Antibody substitutions against a Pseudomonas Cro/Cl family regulator

The target is a Cro/Cl family transcriptional regulator from Pseudomonas.

Target sequence: MDGNLGTRLKEERKRLLLSQHDFGAAGGVAENAQGHYERGERLPKSDYLMAVRKIGADVLYVLTGEHESVSSASLSNAEAKIVGHYRELDSIDKSSVSRIASSLSKE

Starting antibody Fv, numbered sequentially along its heavy (H:) and light (L:) chains: VH: EVKLEESGGGLVQPGGSMKLSCVASGFTSGRYWVNWVRQSPEKGLEWVAEIYISSSEIVTYYAESVKGRFTISSDKSKRSVYLQMNNLRAEDTGIYFCSLRINLAEYWGQGTLVTVSS VL: QAVVTQESALTTSPGETVTLTCRSSTGAVTDGNIVNWVQEKPDHLFTGLIGGTSKRLPGVPARFSGSLIGDKAALTITGAQTDDEAIYFCALLRIEGVVFGGGTKLTVL

The two are predicted to dock like this:
Amino acid sequence: MDGNLGTRLKEERKRLLLSQHDFGAAGGVAENAQGHYERGERLPKSDYLMAVRKIGADVLYVLTGEHESVSSASLSNAEAKIVGHYRELDSIDKSSVSRIASSLSKE
Amino acid sequence: EVKLEESGGGLVQPGGSMKLSCVASGFTSGRYWVNWVRQSPEKGLEWVAEIYISSSEIVTYYAESVKGRFTISSDKSKRSVYLQMNNLRAEDTGIYFCSLRINLAEYWGQGTLVTVSS
Amino acid sequence: QAVVTQESALTTSPGETVTLTCRSSTGAVTDGNIVNWVQEKPDHLFTGLIGGTSKRLPGVPARFSGSLIGDKAALTITGAQTDDEAIYFCALLRIEGVVFGGGTKLTVL
Repeated sequence: MDGNLGTRLKEERKRLLLSQHDFGAAGGVAENAQGHYERGERLPKSDYLMAVRKIGADVLYVLTGEHESVSSASLSNAEAKIVGHYRELDSIDKSSVSRIASSLSKE
Repeated sequence: EVKLEESGGGLVQPGGSMKLSCVASGFTSGRYWVNWVRQSPEKGLEWVAEIYISSSEIVTYYAESVKGRFTISSDKSKRSVYLQMNNLRAEDTGIYFCSLRINLAEYWGQGTLVTVSS
Repeated sequence: QAVVTQESALTTSPGETVTLTCRSSTGAVTDGNIVNWVQEKPDHLFTGLIGGTSKRLPGVPARFSGSLIGDKAALTITGAQTDDEAIYFCALLRIEGVVFGGGTKLTVL
């Protein structure tokens, strides 16, 4: 069984501030079955995963280990250019740009 | 603070079309659920359509009573969700709310009135 | 197709404990379903109260709690206040959509 899947499932449950009982119930399983999933002793079924996704579990992360990245499609061309330049700055200059943006956005 | 604002409601004749908008702001999550829910005196609260939005996928679901007539869609850049309503019937009359669910948290808009009448 | 049933009306008094219930026609509420509770106050003001069946949402007073009782979901108001007079809906979240109950009109005299 994939022990990394079980660990990530536990991480998501804890991020949502839910007990094994409450998280398991949202997925349609008893507390001990939830414990088995988190220890990697049993793989969860697809309907369980679809159910816990409804309460905010990141099922893609649980299955793959990869979080969803911020998509550049959510940024305008101008915003993307600013982000690109910012990423090339050292820590001191990053801090300066952040202070300027904060000050100007407050009016 | 999370805010939702519906718009686009009004008076429409049976068989007509209407598009509702829901603009959501005040959150940073890239994964969330938006639902359209309507309220009428005859049926109470009735779920209409749902969209799951993430960077990797968009998933939609419809109530049986609106399948084939209504389409839920989104424009992530505008933080907007839409409900296109075609072939409207008298029973579609109601106040239409959008709701936003991020993890366990749930937020509701003020509603927009849709009246389908001759 | 699921039908969700709630009491149509309940009356209580300030300081009393009242429990509202939510039953599904398709079986026990724990069958892979999540129950949310929503309050409606006059002029269609909807406020989420409980998510994930038992988790009180931020800003919701501690007197509201969600639970499972037998094969039903329950919303309990411990120490009801006159301000709690409202209509309360449960919502059963399913993989394909949401099923609302008919709502319970709570009167606080």

All structures and binding effects described here are computed, and none is an experimental measurement.

Trial 1. With the starting design as the baseline, what does H:Y52R/H:V59I do?

Prediction: A large predicted loss. H:Tyr52 originally lies against target Arg53, which H:Val59 only grazes. A second arginine could repel Arg53, but the variant cannot be placed reliably on the target, so its contacts are unknown.

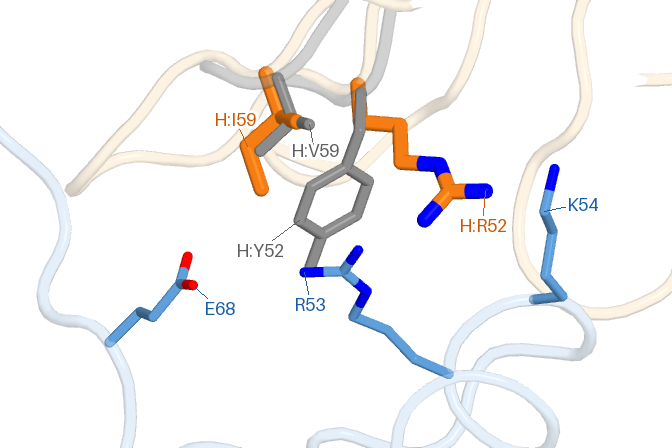
H:Y52R/H:V59I is overlaid on the baseline pose near target Arg53, Lys54 and Glu68, with old side chains gray, new ones orange and target residues blue. Throughout, dashed lines are the polar contacts of just the one model drawn; the discussion ignores those that don't recur across predictions.

Trial 2. How does H:E50K/H:S54P/L:I34V fare?

Prediction: Predicted affinity is far lower. In the baseline, H:Glu50 forms a salt bridge with target Lys54, H:Ser54 hydrogen-bonds to target Glu68, and L:Ile34 touches target Ala26 and Ile55. Reversing the charge and removing the hydroxyl are plausible causes, though no dependable pose confirms either.

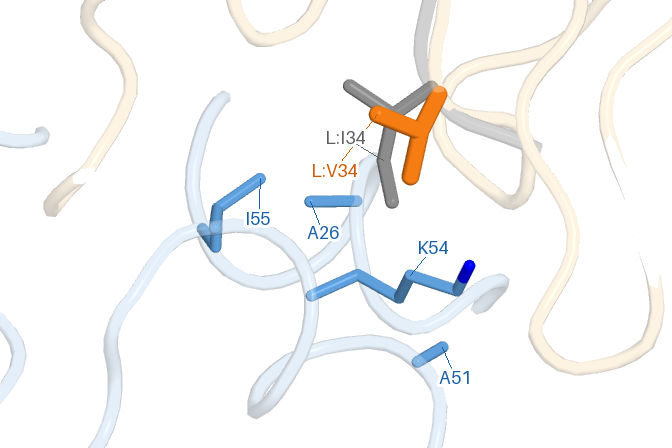
L:I34V is overlaid on the baseline pose beside target Ala26, Ala51, Lys54 and Ile55.

Trial 3. What follows from H:S56D/H:L104V/L:G32D?

Prediction: The variant is predicted to bind much worse, and its placement is uncertain. Valine may weaken the contact of H:Leu104 with target Ile55. H:Ser56 skims target Leu60 and Glu68, where aspartate could meet charge repulsion, while L:Gly32 only brushes target Gly28.

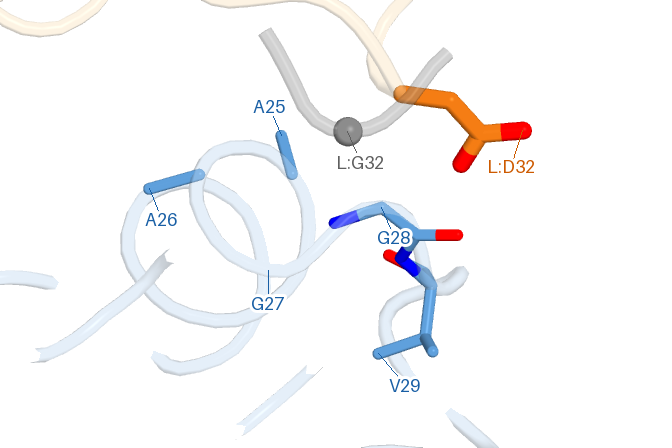
L:G32D is overlaid on the baseline pose alongside target Ala25 through Val29.

Trial 4. What is the effect of H:R101K/L:S54V/L:R94F?

Prediction: Predicted affinity decreases sharply. H:Arg101 normally hydrogen-bonds to the backbone of target Lys54, the backbone of L:Arg94 bonds to the same residue, and L:Ser54 lightly touches target Asp22. The grip on Lys54 may be disturbed, but there is no trustworthy pose to check.

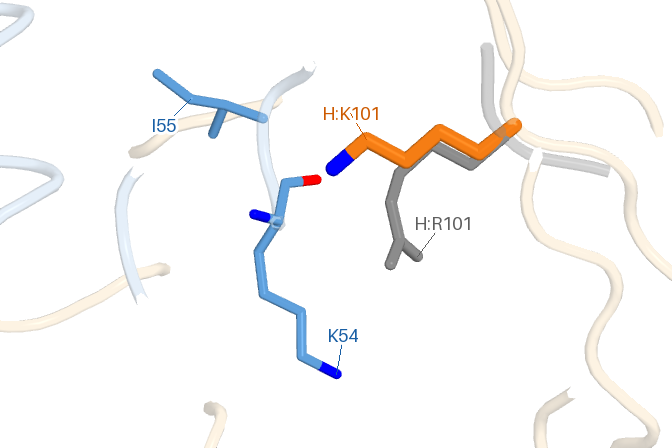
H:R101K is overlaid on the baseline pose near target Lys54 and Ile55.

Trial 5. How does H:S55N/L:G52R/L:I95Y compare with the baseline?

Prediction: It is predicted to be strongly deleterious. Beforehand, H:Ser55 hydrogen-bonds to target Glu68, L:Gly52 grazes target Ile55, and L:Ile95 rests on target Asp47 and Met50. Each replacement is larger, suggesting crowding, although the new contacts cannot be established.

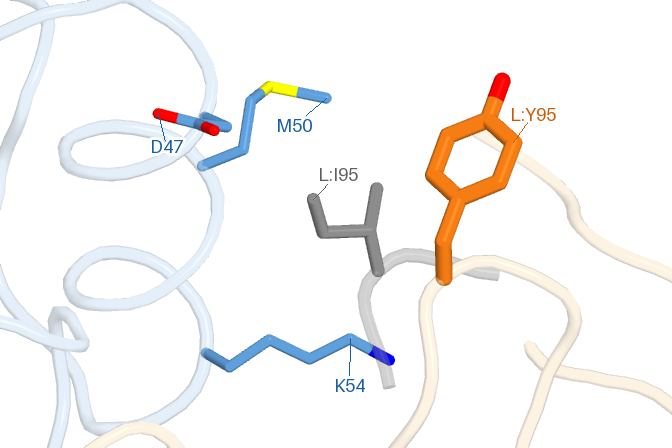
L:I95Y is overlaid on the baseline pose by target Asp47, Met50 and Lys54.

Trial 6. What happens with H:W33Y/H:R101K/L:I34N?

Prediction: The predicted loss is large, and no reliable pose emerges. H:Trp33 originally covers target Arg53 and Lys54, and H:Arg101 bonds to the latter's backbone. Polar asparagine may also suit target Ala26 and Ile55 less than L:Ile34 does, but the effects cannot be separated.

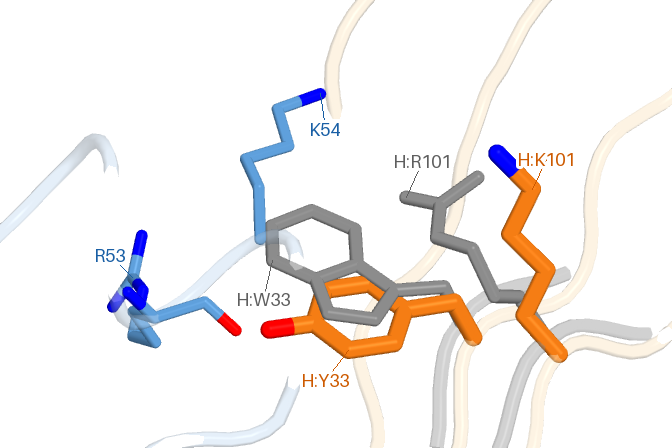
H:W33Y/H:R101K is overlaid on the baseline pose at target Arg53 and Lys54.

Trial 7. What does H:S55V/H:R101L/L:R94E do?

Prediction: Predicted affinity is much lower, with the binding geometry unresolved. Valine lacks the hydroxyl that H:Ser55 offers target Glu68, and leucine cannot reproduce the bond from H:Arg101 to target Lys54. Either could matter; L:Arg94 bonds through its backbone, so its replacement is harder to interpret.

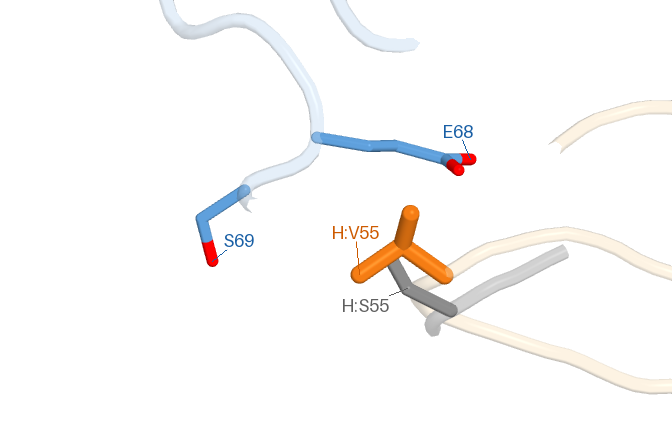
H:S55V is overlaid on the baseline pose beside target Glu68 and Ser69.

Trial 8. How does H:S29D/H:N103D/L:D31S fare?

Prediction: A predicted gain, and this variant replaces the starting design as the baseline. H:Asp103 keeps the asparagine's packing against target Leu16 and Gly56 and adds a salt bridge to target Arg15. Complementary charge with little change in shape is the likeliest explanation, since neither other position steadily contacts the target.

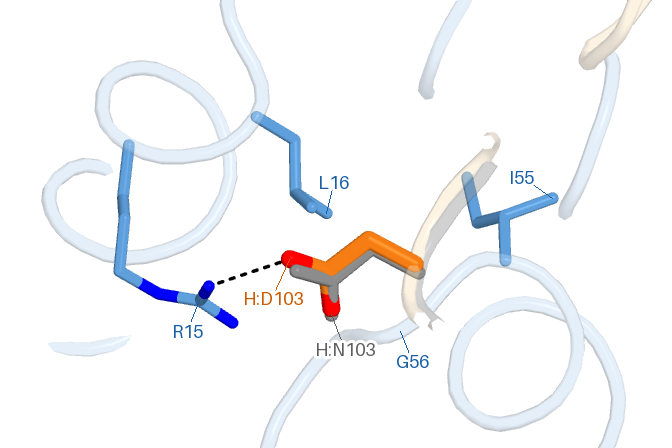
H:N103D is shown with target Arg15, Leu16, Ile55 and Gly56.

Trial 9. What follows from L:G32F/L:S54R?

Prediction: The pair is predicted to be roughly neutral and is not kept. L:Gly32 only skims target Ala25 and Gly28, whereas phenylalanine lies against target Gly27, Asp47 and Ala51. L:Arg54 turns a hydrogen bond with target Asp22 into a salt bridge, and L:Leu93 meets target Lys54. Added contacts alone do not ensure improvement.

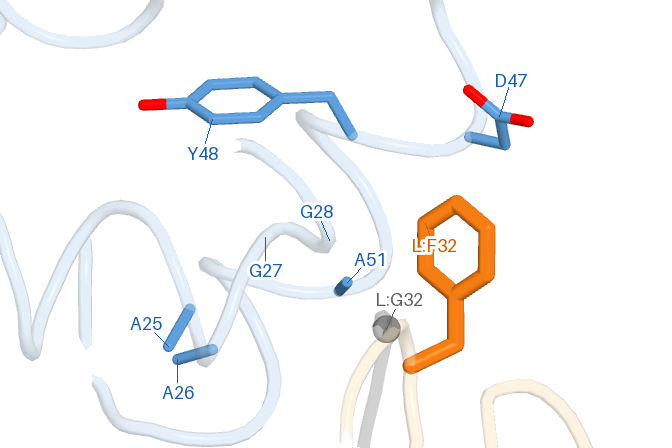
L:G32F appears with target Ala25 through Gly28, Asp47, Tyr48 and Ala51.

Trial 10. What is the effect of H:D29S/H:W33Y?

Prediction: Predicted affinity is about the same, so the baseline stays. H:Tyr33 retains packing against target Lys54 and trades tryptophan's packing against target Arg53 for a hydrogen bond to its backbone, perhaps an even exchange. Neither H:Asp29 nor H:Ser29 makes a lasting contact.

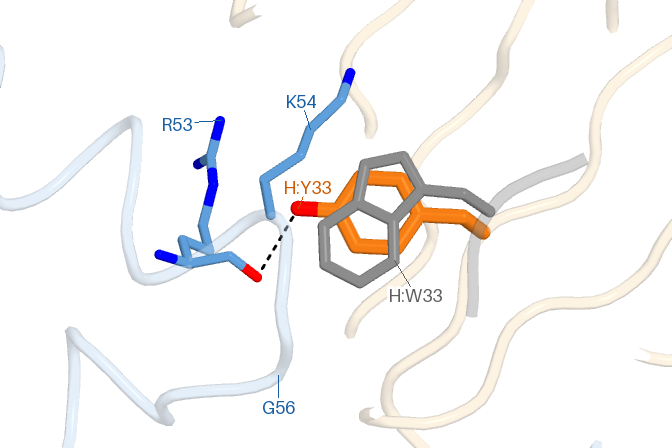
H:W33Y is shown beside target Arg53, Lys54 and Gly56.

Trial 11. What does L:S54R do alone?

Prediction: It is predicted to be about neutral and is set aside. A salt bridge again replaces serine's hydrogen bond to target Asp22. Elsewhere, H:Ser54 loses its bond to target Glu68, possibly offsetting any benefit.

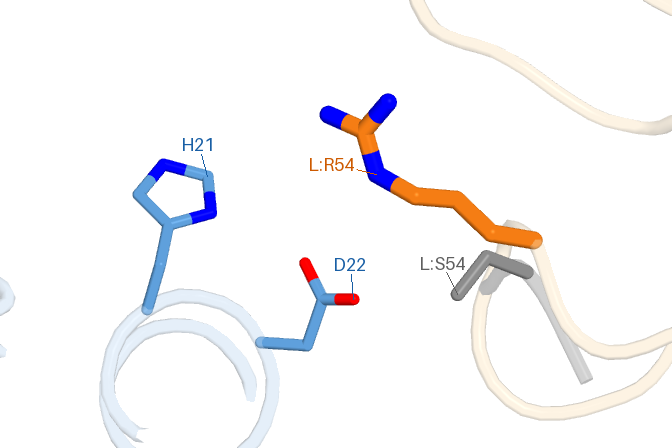
L:S54R appears near target His21 and Asp22.

Trial 12. How does H:G30I/L:G32F/L:R94P compare with the baseline?

Prediction: Predicted affinity increases, and all three substitutions carry forward. H:Ile30 reaches target Glu68, Ser69 and Val70, where glycine has no stable contact. L:Pro94 preserves the backbone bond to target Lys54, which now also bonds to the backbones of L:Ile95 and L:Gly97 and touches L:Leu93. L:Phe32 finds no steady partner. The added packing and a loop stiffened by proline may both contribute.

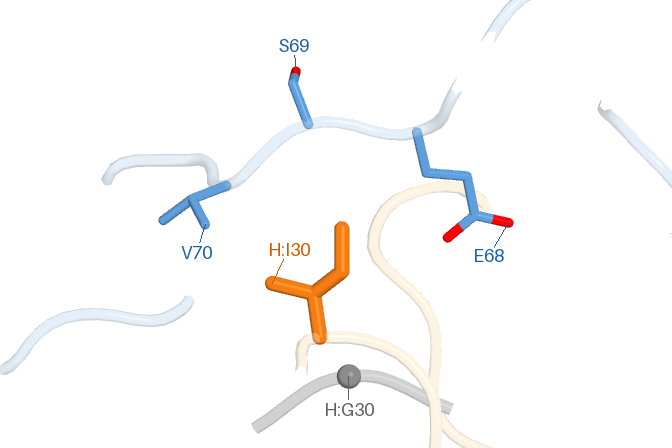
H:G30I is shown with target Glu68, Ser69 and Val70.

Trial 13. What happens with H:D103S/H:L104V/L:I95H?

Prediction: The design is predicted to bind far worse and is dropped. H:Ser103 hydrogen-bonds to the backbones of target Leu16 and Ile55 but gives up the salt bridge to target Arg15. L:His95 still touches target Met50 but loses Asp47 and the Lys54 bond, while H:Val104 retains target Leu18 and Ile55.

The pose also shifts, separating H:Ile30 from target Glu68 and Ser69 and breaking the bond from H:Arg31 to target Gly56. New bonds from H:Trp33 to target Lys54 and from L:Ser31 to target Gly28 apparently cannot compensate.

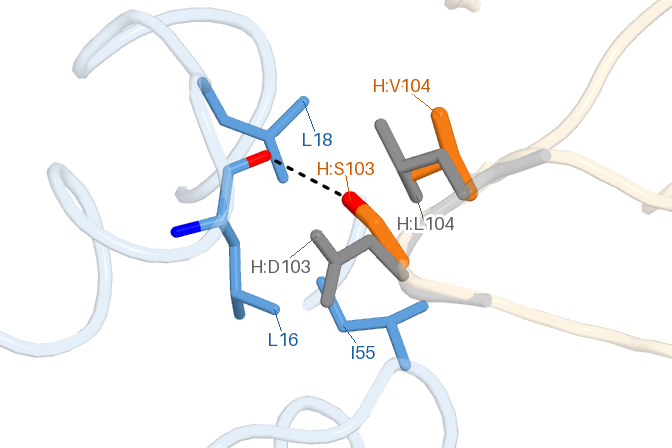
H:D103S/H:L104V appears with target Leu16, Leu18 and Ile55, the old binder overlaid on the new pose.

Trial 14. What follows from L:T30G/L:I34V?

Prediction: The pair is predicted to be beneficial and joins the baseline. L:Val34 keeps isoleucine's contacts with target Ala26 and Ile55, and L:Gly30 brushes target Ala25 and Ala26, where threonine has no steady contact. L:Phe32 gains a backbone bond to target Ala25 and packing against Gly27 and Asp47. The smaller residues may let this loop settle closer.

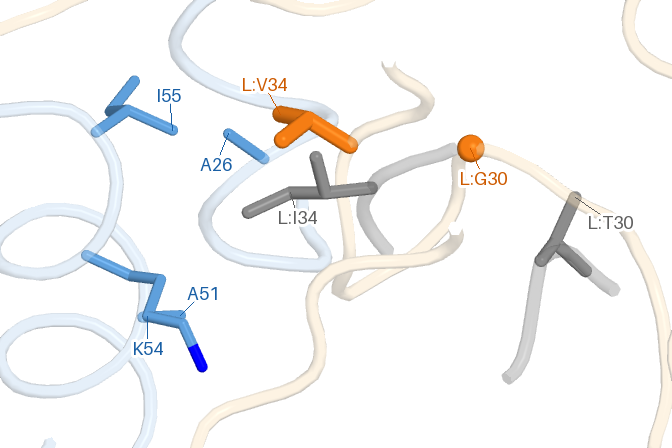
L:T30G/L:I34V is shown with target Ala26, Ala51, Lys54 and Ile55.

Trial 15. How does L:G97E fare?

Prediction: Predicted affinity is essentially unchanged, and glycine stays. The bond to target Lys54 survives, presumably because it uses the binder's backbone. L:Phe32 loses its recent contacts, which suggests they are not decisive.

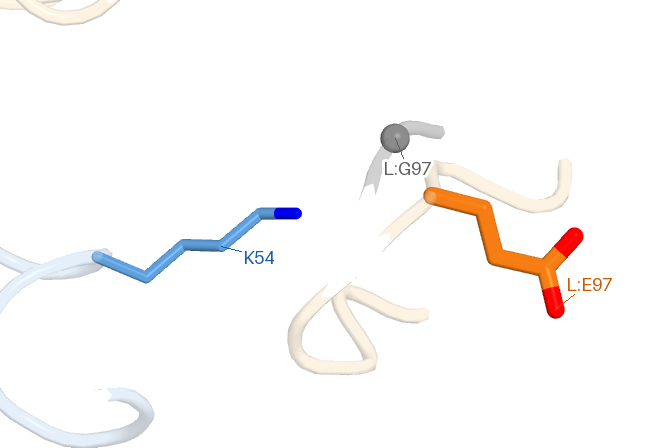
L:G97E appears beside target Lys54.

Trial 16. What is the effect of H:G26N/H:L104F?

Prediction: A predicted loss, leaving the baseline in place. H:Leu104 contacts target Leu18 and Ile55, whereas phenylalanine keeps only Leu18. The rigid ring may fit this patch less well. H:G26N involves no steady target contact, though an indirect effect remains possible.

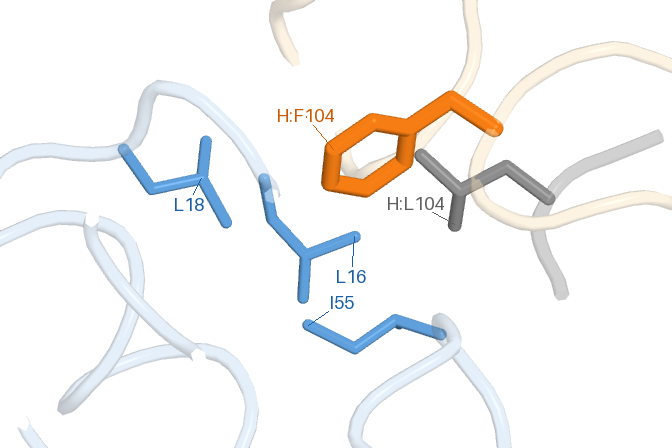
H:L104F is shown with target Leu16, Leu18 and Ile55.

Trial 17. What does L:S54R do on the present baseline?

Prediction: Predicted affinity is higher, and the substitution is kept. In place of serine's hydrogen bond, L:Arg54 both forms a salt bridge with target Asp22 and packs against it. Unlike in trial 11, H:Ser54 keeps its bond to target Glu68. These differences may explain why the same substitution helps in this background.

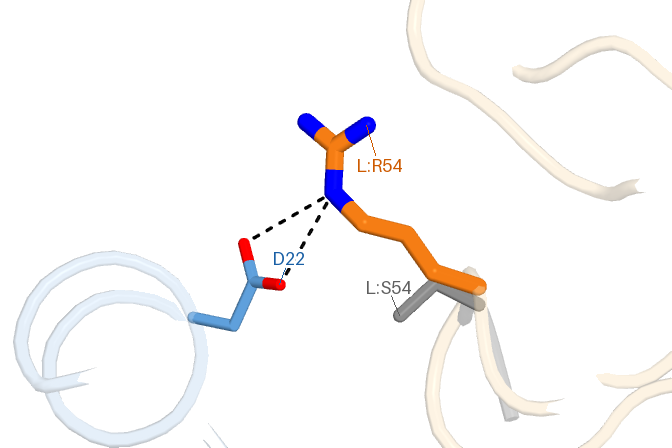
L:S54R appears with target Asp22.

The best design overall carries H:S29D/H:G30I/H:N103D and L:T30G/L:D31S/L:G32F/L:I34V/L:S54R/L:R94P. It is predicted to bind far better than the start, and its interface is modelled with confidence.

Final sequence: VH: EVKLEESGGGLVQPGGSMKLSCVASGFTDIRYWVNWVRQSPEKGLEWVAEIYISSSEIVTYYAESVKGRFTISSDKSKRSVYLQMNNLRAEDTGIYFCSLRIDLAEYWGQGTLVTVSS VL: QAVVTQESALTTSPGETVTLTCRSSTGAVGSFNVVNWVQEKPDHLFTGLIGGTRKRLPGVPARFSGSLIGDKAALTITGAQTDDEAIYFCALLPIEGVVFGGGTKLTVL

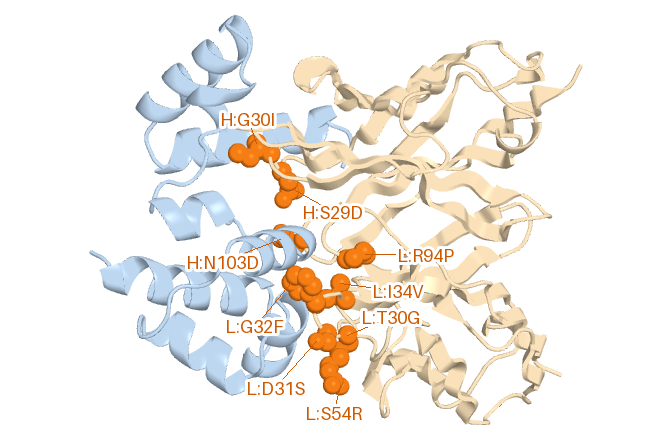
The final complex has the target in pale blue and the binder in pale orange, with side chains that differ from the start as orange spheres.

The predictions favor a binder that surrounds target Lys54 with an acid at H:Glu50, an aromatic ring at H:Trp33, a hydrogen-bond donor at H:Arg101, and backbone bonds from L:Pro94, L:Ile95 and L:Gly97. Tyrosine appears tolerable in place of that tryptophan in one background. Neighboring target Arg53 takes the ring of H:Tyr52 and the acid of H:Glu57.

Farther out, they favor complementary charges: H:Asp103 for target Arg15, H:Arg31 for target Asp58 and, depending on background, L:Arg54 for target Asp22. Small polar residues, H:Ser54 through H:Ser56, serve target Glu68. Aliphatic side chains supply packing, with H:Ile30 on target Val70, H:Leu104 on Leu18, L:Val34 on Ala26 and Ile55, and L:Ile95 on Met50.

The predictions argue against new positive charges facing target Arg53 or Lys54, removing the partners of target Arg15 or Glu68, and placing rings at H:Leu104 or L:Ile95. Each of these cautions is inferred from substitutions made in combination.